User: The site on this bacterial antibiotic biosynthesis monooxygenase combines greasy helix surfaces, charged side chains and a strand with backbone groups open to hydrogen bonding. How can a 78-residue minibinder satisfy such mixed chemistry?

Target: MHTAFIRIKVRTDSAESVAAAMRALVAPTLAEQGCHVYSFYRDLDDPSLFLCFEQWASRADLDTHGSTAHVQAFLRAFGPVIERWESNHATTLTNEYDSCNEP

Starting binder: SFHIPRSALQSMLDNARRQYAKDERRFERARRAAGGAAEAADLRRQLGEMADFIRLLERRLRGEGEDDDMEPFFKFLF

The predicted pose of the binder on its target:
Amino acid sequence: MHTAFIRIKVRTDSAESVAAAMRALVAPTLAEQGCHVYSFYRDLDDPSLFLCFEQWASRADLDTHGSTAHVQAFLRAFGPVIERWESNHATTLTNEYDSCNEP
Amino acid sequence: SFHIPRSALQSMLDNARRQYAKDERRFERARRAAGGAAEAADLRRQLGEMADFIRLLERRLRGEGEDDDMEPFFKFLF
Repeated sequence: MHTAFIRIKVRTDSAESVAAAMRALVAPTLAEQGCHVYSFYRDLDDPSLFLCFEQWASRADLDTHGSTAHVQAFLRAFGPVIERWESNHATTLTNEYDSCNEP
Repeated sequence: SFHIPRSALQSMLDNARRQYAKDERRFERARRAAGGAAEAADLRRQLGEMADFIRLLERRLRGEGEDDDMEPFFKFLF
């Protein structure tokens, strides 16, 4: 199980179109092989800050997700309005033995 | 027209460098572990791909290349 937490800050004047595009990513992503969780959230205080939580059966399934037409189209359309992008990759605590040994 | 802003490129680079360091430590552990050969091979491939992405981001921040060159690396963004 491969988990990702993503934070995306966009231009304020593009926030509503980005939100709509992110909502449109959910159904096709959930239909992909190995997708268990794929959800977007909007920060309560900053309407141009978005969070994504996703879980995949394998890293290979996540790699395939990045190559899909819907991800590619999203990044072509909205890459120019992204101001900041951060991610953290993890497993669940029941499956992530590496995290127990790291500072 | 179509340009990823420098601030986004910089945050992607900082993120990729952090992930590279984490995967490098995981690779070293897998390489030494009994039964870790398959994981180590996967991590070596991932490290190579991420190093290519880091080099591309560094070039883009120097004003070299095009944003379309990033498409093979979108998997590192989602």

Expert: It has to cover nonpolar surface while giving polar groups partners to replace water. All structures and outcomes here are computed, not measured, with binding judged by scoring predicted interfaces.

User: What does the first trial, p.Pro5Leu/p.Ala8Ile, do to the binder?

Expert: The variant is expected to be a weaker binder than the start. Binder Pro5, in the opening loop, rests on target Pro80, while Ala8 in helix 1 meets target Ile82 and Glu83. The variant has no reliable pose, and neither mutation can be blamed alone.

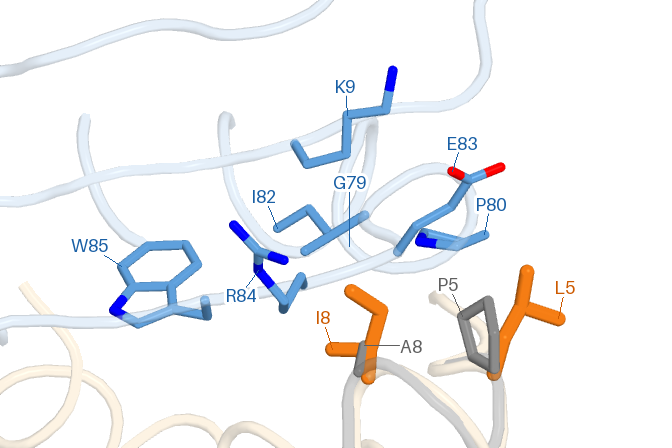
Mutations p.Pro5Leu/p.Ala8Ile are overlaid on the earlier pose near target Pro80, Ile82 and Glu83, with old side chains gray, new ones orange and target residues blue. Here and below, any dashes link polar atoms that lie close in one sampled model; the text goes by what most predictions agree on, which may be fewer bonds.

User: What about p.Gln46His, in helix 2?

Expert: By the score, it ties with the start. Glutamine hydrogen-bonds to target Arg59, whereas histidine only grazes it. Binder Ser7 and Ala8 also lose their hydrogen bonds to the target's Glu83 backbone, at no apparent cost.

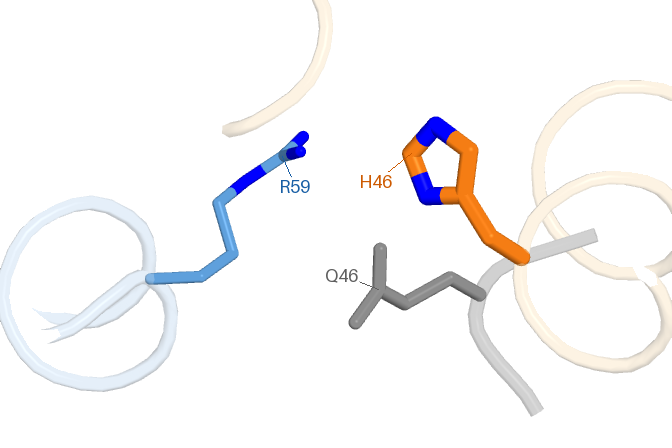
Mutation p.Gln46His is shown beside target Arg59.

User: And p.Glu71Gln, in helix 3?

Expert: Predicted binding is about the same. Removing the charge trades a salt bridge with target Arg76 for contact with target Gln72, so that bridge seems dispensable.

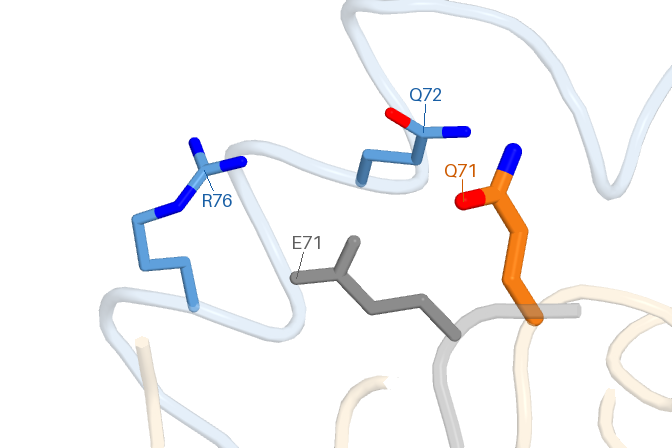
Mutation p.Glu71Gln appears with target Gln72 and Arg76.

User: How does p.Phe78His fare, at the binder's tail?

Expert: It is less likely to bind, by the model. Phenylalanine nestles against target Val71, Phe74, Leu75 and Trp85. The more polar histidine plausibly suits that greasy patch poorly, though its placement is uncertain.

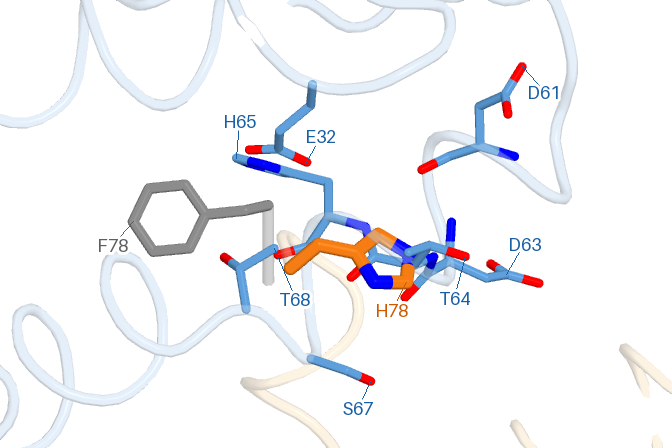
Mutation p.Phe78His is overlaid on the earlier pose, with target Asp63, Thr64 and His65.

User: What happens with p.Phe2Leu, in the opening loop?

Expert: It scores level with the start. The ring lies against target Arg76 and Pro80, while leucine merely brushes target Leu75 and Arg76, suggesting that this phenylalanine contributes little.

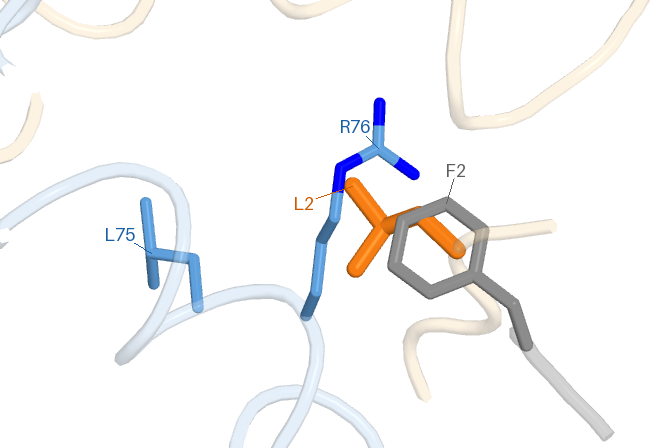
Mutation p.Phe2Leu appears near target Leu75 and Arg76, with the old binder overlaid on the new pose.

User: And the charge reversal p.Arg25Asp, in helix 1?

Expert: Expected binding hardly moves. Neither side chain keeps a consistent contact with the target, which probably explains the indifference.

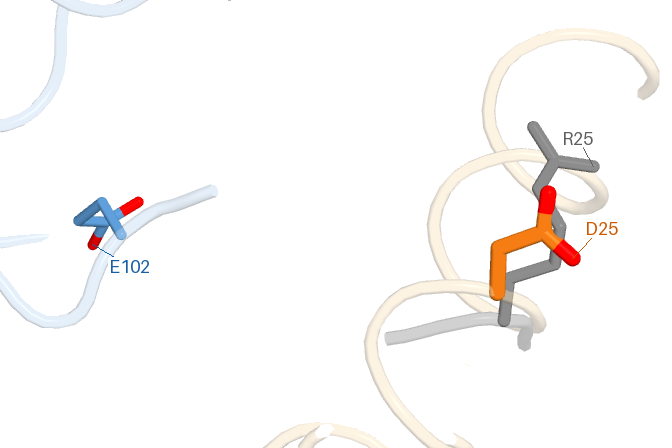
Mutation p.Arg25Asp is drawn with target Glu102.

User: What does p.Ala8Tyr do?

Expert: The model finds it about as likely to bind, so the start remains the running best. Tyrosine keeps target Ile82 and reaches Gly79 and Trp85 but leaves Glu83. Binder Asn15 gains contact with target Trp85 as binder Phe78 loses it, so the changes may cancel.

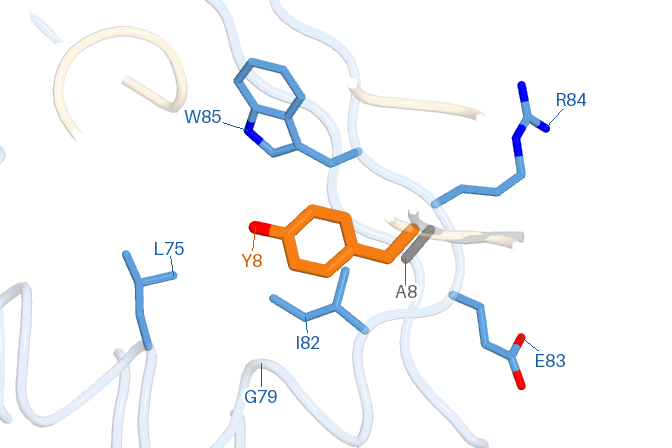
Mutation p.Ala8Tyr is shown among target Gly79, Ile82, Glu83 and Trp85.

User: What about p.Phe2Tyr/p.Gln46His?

Expert: This pair is expected to be a far stronger binder and becomes the running best. Binder Tyr2 lies against target Leu75 and Arg76 and hydrogen-bonds to the latter, while binder His46 now hydrogen-bonds to target Arg59. Histidine alone is neutral, which points to tyrosine, a ring with an added hydroxyl, although the two mutations may cooperate.

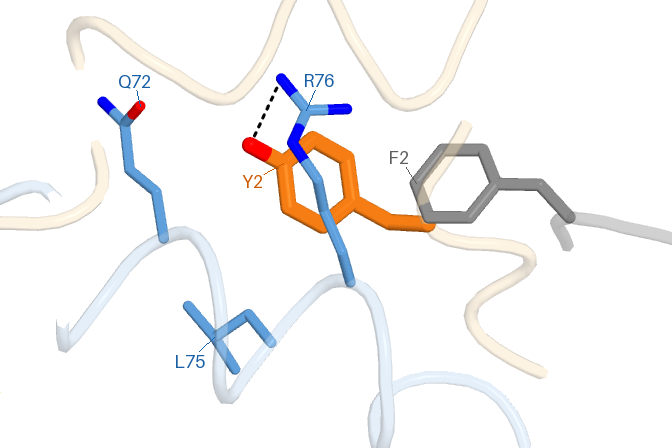
Mutation p.Phe2Tyr appears near target Gln72, Leu75 and Arg76, with the old binder overlaid on the new pose.

User: On that background, how does p.Phe74Leu in helix 3 fare?

Expert: It is far inferior by the score. Leucine retains target Gln72 and Leu75 but misses Gly66, and binder Tyr2 loses its hydrogen bond to target Arg76. The larger ring may brace the surrounding interface.

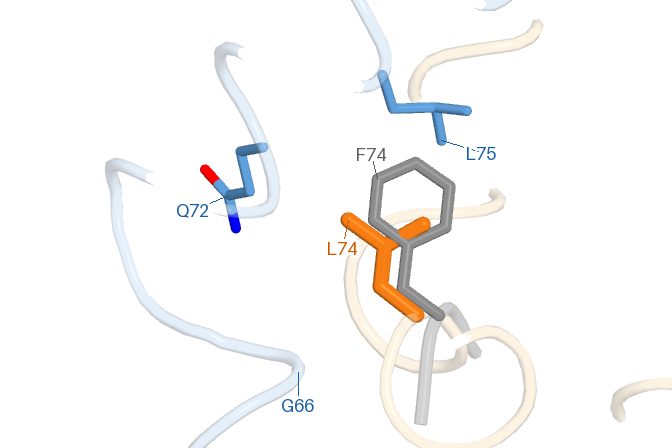
Mutation p.Phe74Leu is shown with target Gly66, Gln72 and Leu75.

User: And p.Pro5Glu/p.His46Gln?

Expert: A weaker binder is expected. Glutamate still touches target Pro80, but glutamine lacks histidine's hydrogen bond to target Arg59. That loss or a floppier loop without proline could be responsible; this trial cannot separate them.

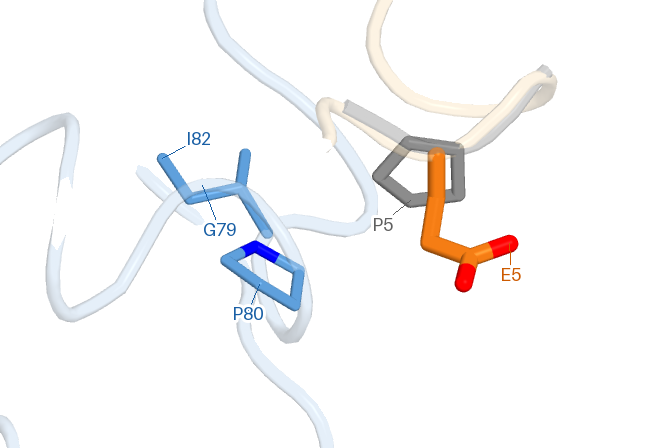
Mutation p.Pro5Glu appears beside target Gly79, Pro80 and Ile82.

User: What does p.Arg26Lys do, in helix 1?

Expert: The score is essentially unchanged. Arginine sits near the similarly positive target Arg59, whereas lysine has no lasting contact. Any relief from repulsion seems too small to matter.

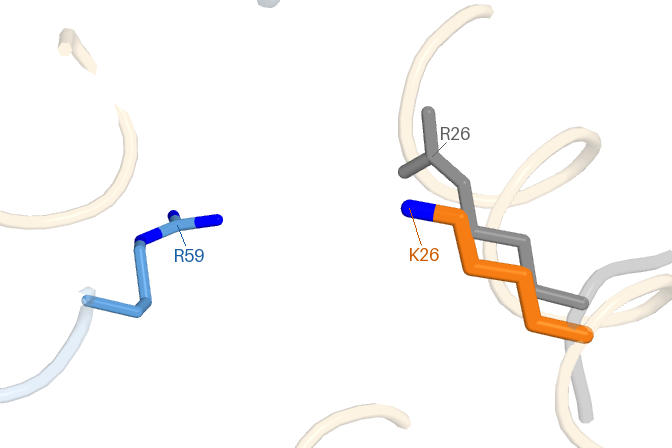
Mutation p.Arg26Lys is drawn with target Arg59.

User: What about p.Tyr2Leu?

Expert: By the model, binding becomes far less likely. Tyrosine's contacts with target Leu75 and Arg76 give way to an uncertain pose. Leucine offers neither ring nor hydroxyl, and its earlier tie with phenylalanine suggests that the hydroxyl matters.

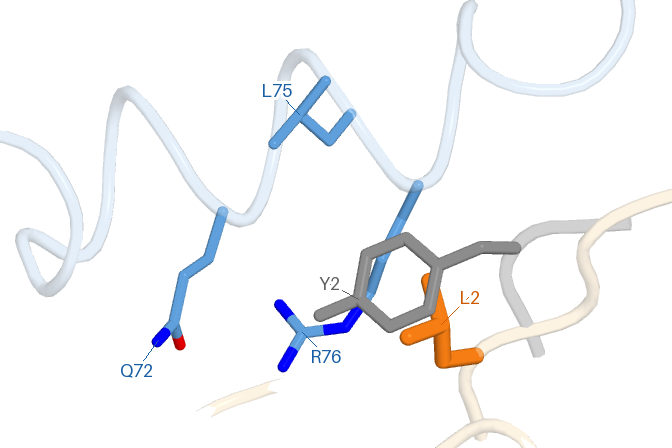
Mutation p.Tyr2Leu is shown near target Gln72, Leu75 and Arg76.

User: And p.Phe78Leu?

Expert: It is expected to be a much weaker binder. In the running best, the ring touches target Leu62, His65, Gly66, Val71 and Trp85. Leucine instead meets target Val71, Phe74 and Leu75, and its backbone hydrogen bond switches from target His89 to His65. Binder Tyr2 also loses its hydrogen bond. Greasiness alone apparently cannot replace the ring's size and shape.

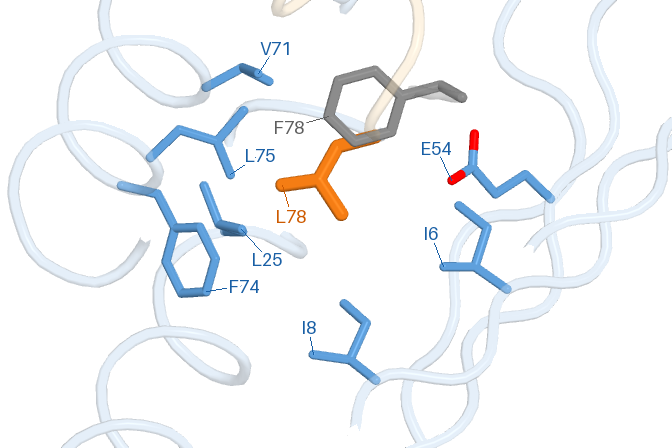
Mutation p.Phe78Leu appears among target Val71, Phe74 and Leu75.

User: How does p.Gln19Arg fare, in helix 1?

Expert: It is superior by the score and joins the running best. Glutamine hydrogen-bonds to the backbone of target Ser87. Arginine bonds to both Ser87 and His89 on that strand and leans against His89, probably helped by its greater reach and multiple donors.

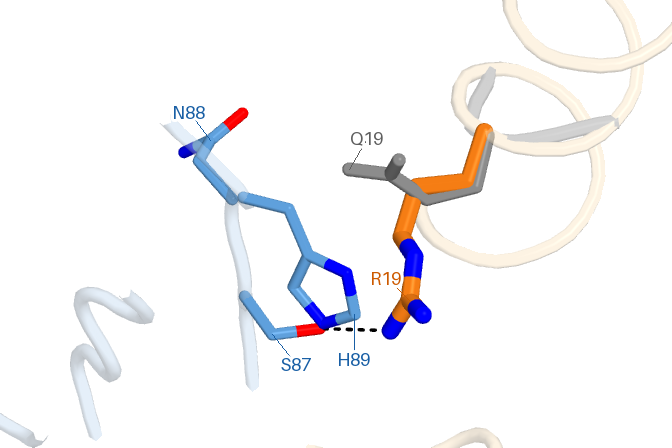
Mutation p.Gln19Arg is shown along target Ser87, Asn88 and His89.

User: With binder Arg19 present, what does p.Phe74Leu do?

Expert: The model rates it less likely to bind. Leucine keeps target Leu75 but loses Gln72, while binder Tyr2 and His46 lose their hydrogen bonds. Again, the ring appears to support contacts beyond its own.

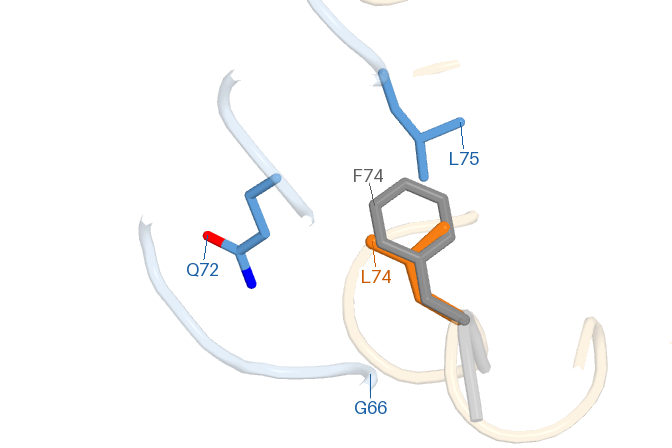
Mutation p.Phe74Leu is drawn beside target Gly66, Gln72 and Leu75.

User: What about p.Tyr2Phe/p.Phe78Leu?

Expert: By the score, this pair is far inferior. Binder Phe2 lacks the hydrogen bond to target Arg76, and binder Leu78 again abandons target Trp85 and His89. Since p.Phe78Leu alone carries a large predicted penalty, the hydroxyl's share is unclear.

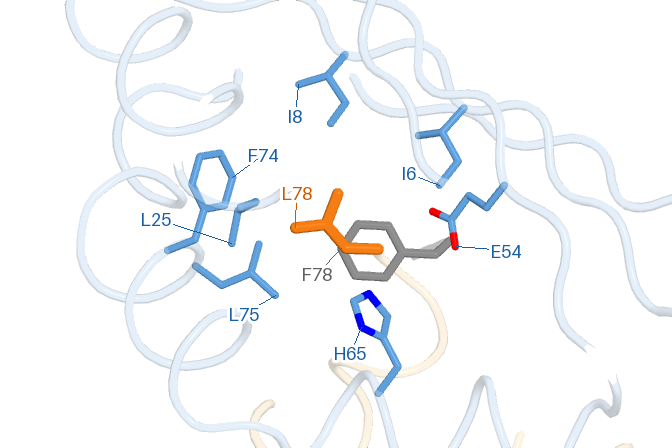
Mutation p.Phe78Leu appears near target His65, Phe74 and Leu75, with the old binder overlaid on the new pose.

User: And p.Ala8Leu?

Expert: It is expected to bind about equally well, so alanine stays. Leucine keeps target Ile82 and exchanges Glu83 for Gly79, which binder Ile4 stops touching. The extra bulk seems mainly to redistribute contacts.

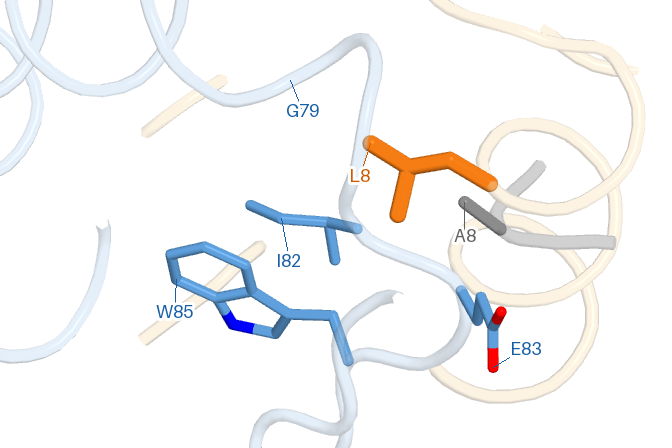
Mutation p.Ala8Leu is shown with target Gly79, Ile82 and Glu83.

User: What happens with p.Ile4Phe, in the opening loop?

Expert: A stronger binder is expected, and the mutation is carried forward. Isoleucine touches only target Gly79, while phenylalanine also reaches Leu75. Covering more nonpolar surface plausibly outweighs losing binder Ala8's backbone bond to target Glu83 and binder Met12's contact with target Trp85.

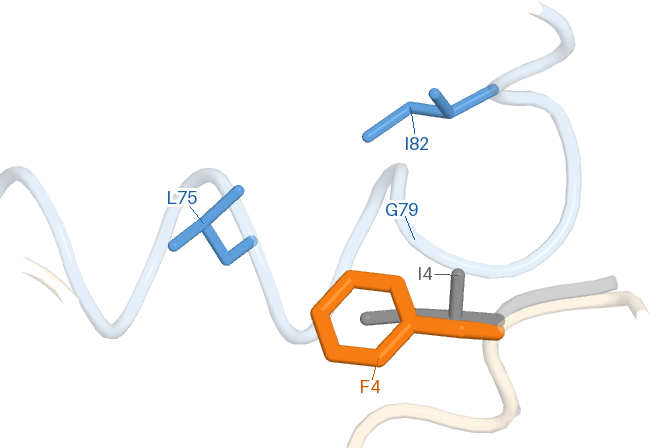
Mutation p.Ile4Phe appears beside target Leu75, Gly79 and Ile82.

User: How does p.Arg19His/p.His46Asn compare?

Expert: It roughly matches the running best by the score and is not kept. Binder His19 still hydrogen-bonds to target Ser87 and touches His89, while binder Asn46 only skims target Arg59. Preserved strand contacts may explain the tie, though opposing effects could be hidden.

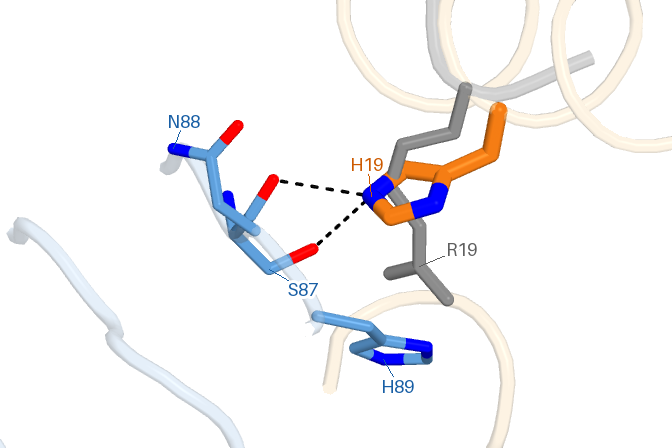
Mutation p.Arg19His is drawn with target Ser87, Asn88 and His89.

User: Which design is best overall?

Expert: The one carrying p.Phe2Tyr/p.Ile4Phe/p.Gln19Arg/p.Gln46His, which has a confidently modelled interface and is expected to be a far stronger binder than the start.

Its sequence: SYHFPRSALQSMLDNARRRYAKDERRFERARRAAGGAAEAADLRRHLGEMADFIRLLERRLRGEGEDDDMEPFFKFLF

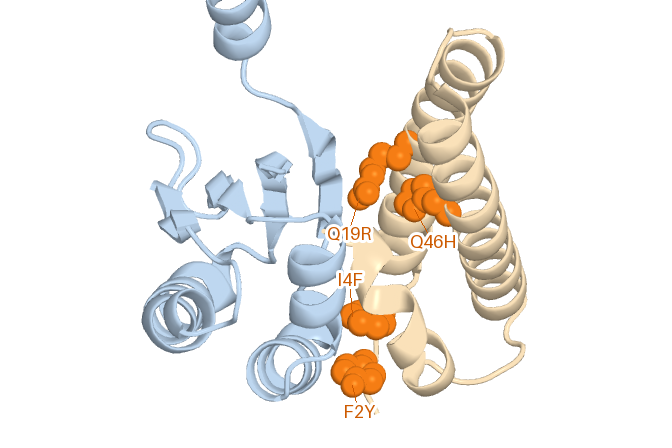
The whole final complex shows the target in pale blue and the binder in pale orange, with side chains that differ from the start as orange spheres.

User: What does this target want from a binder?

Expert: The predictions favor aromatic side chains against the target's helices: binder Tyr2, Phe4 and Phe74 around target Leu75, with Tyr2 hydrogen-bonding to target Arg76, and binder Phe78 by target His65, Val71 and Trp85. Along the target strand from Trp85 to His89, they favor hydrogen-bonding partners, notably binder Arg19 alongside the unvaried Ser11 and Asn15. Binder His46 can engage target Arg59, though its separate value is uncertain.

Binder positions 8, 25, 26 and 71 tolerate the single mutations tried. The predictions argue against leucine in place of binder Tyr2, Phe74 or Phe78, and against histidine at 78. Keeping binder Pro5 is prudent, since both variants replacing it score worse, although each carries a second mutation.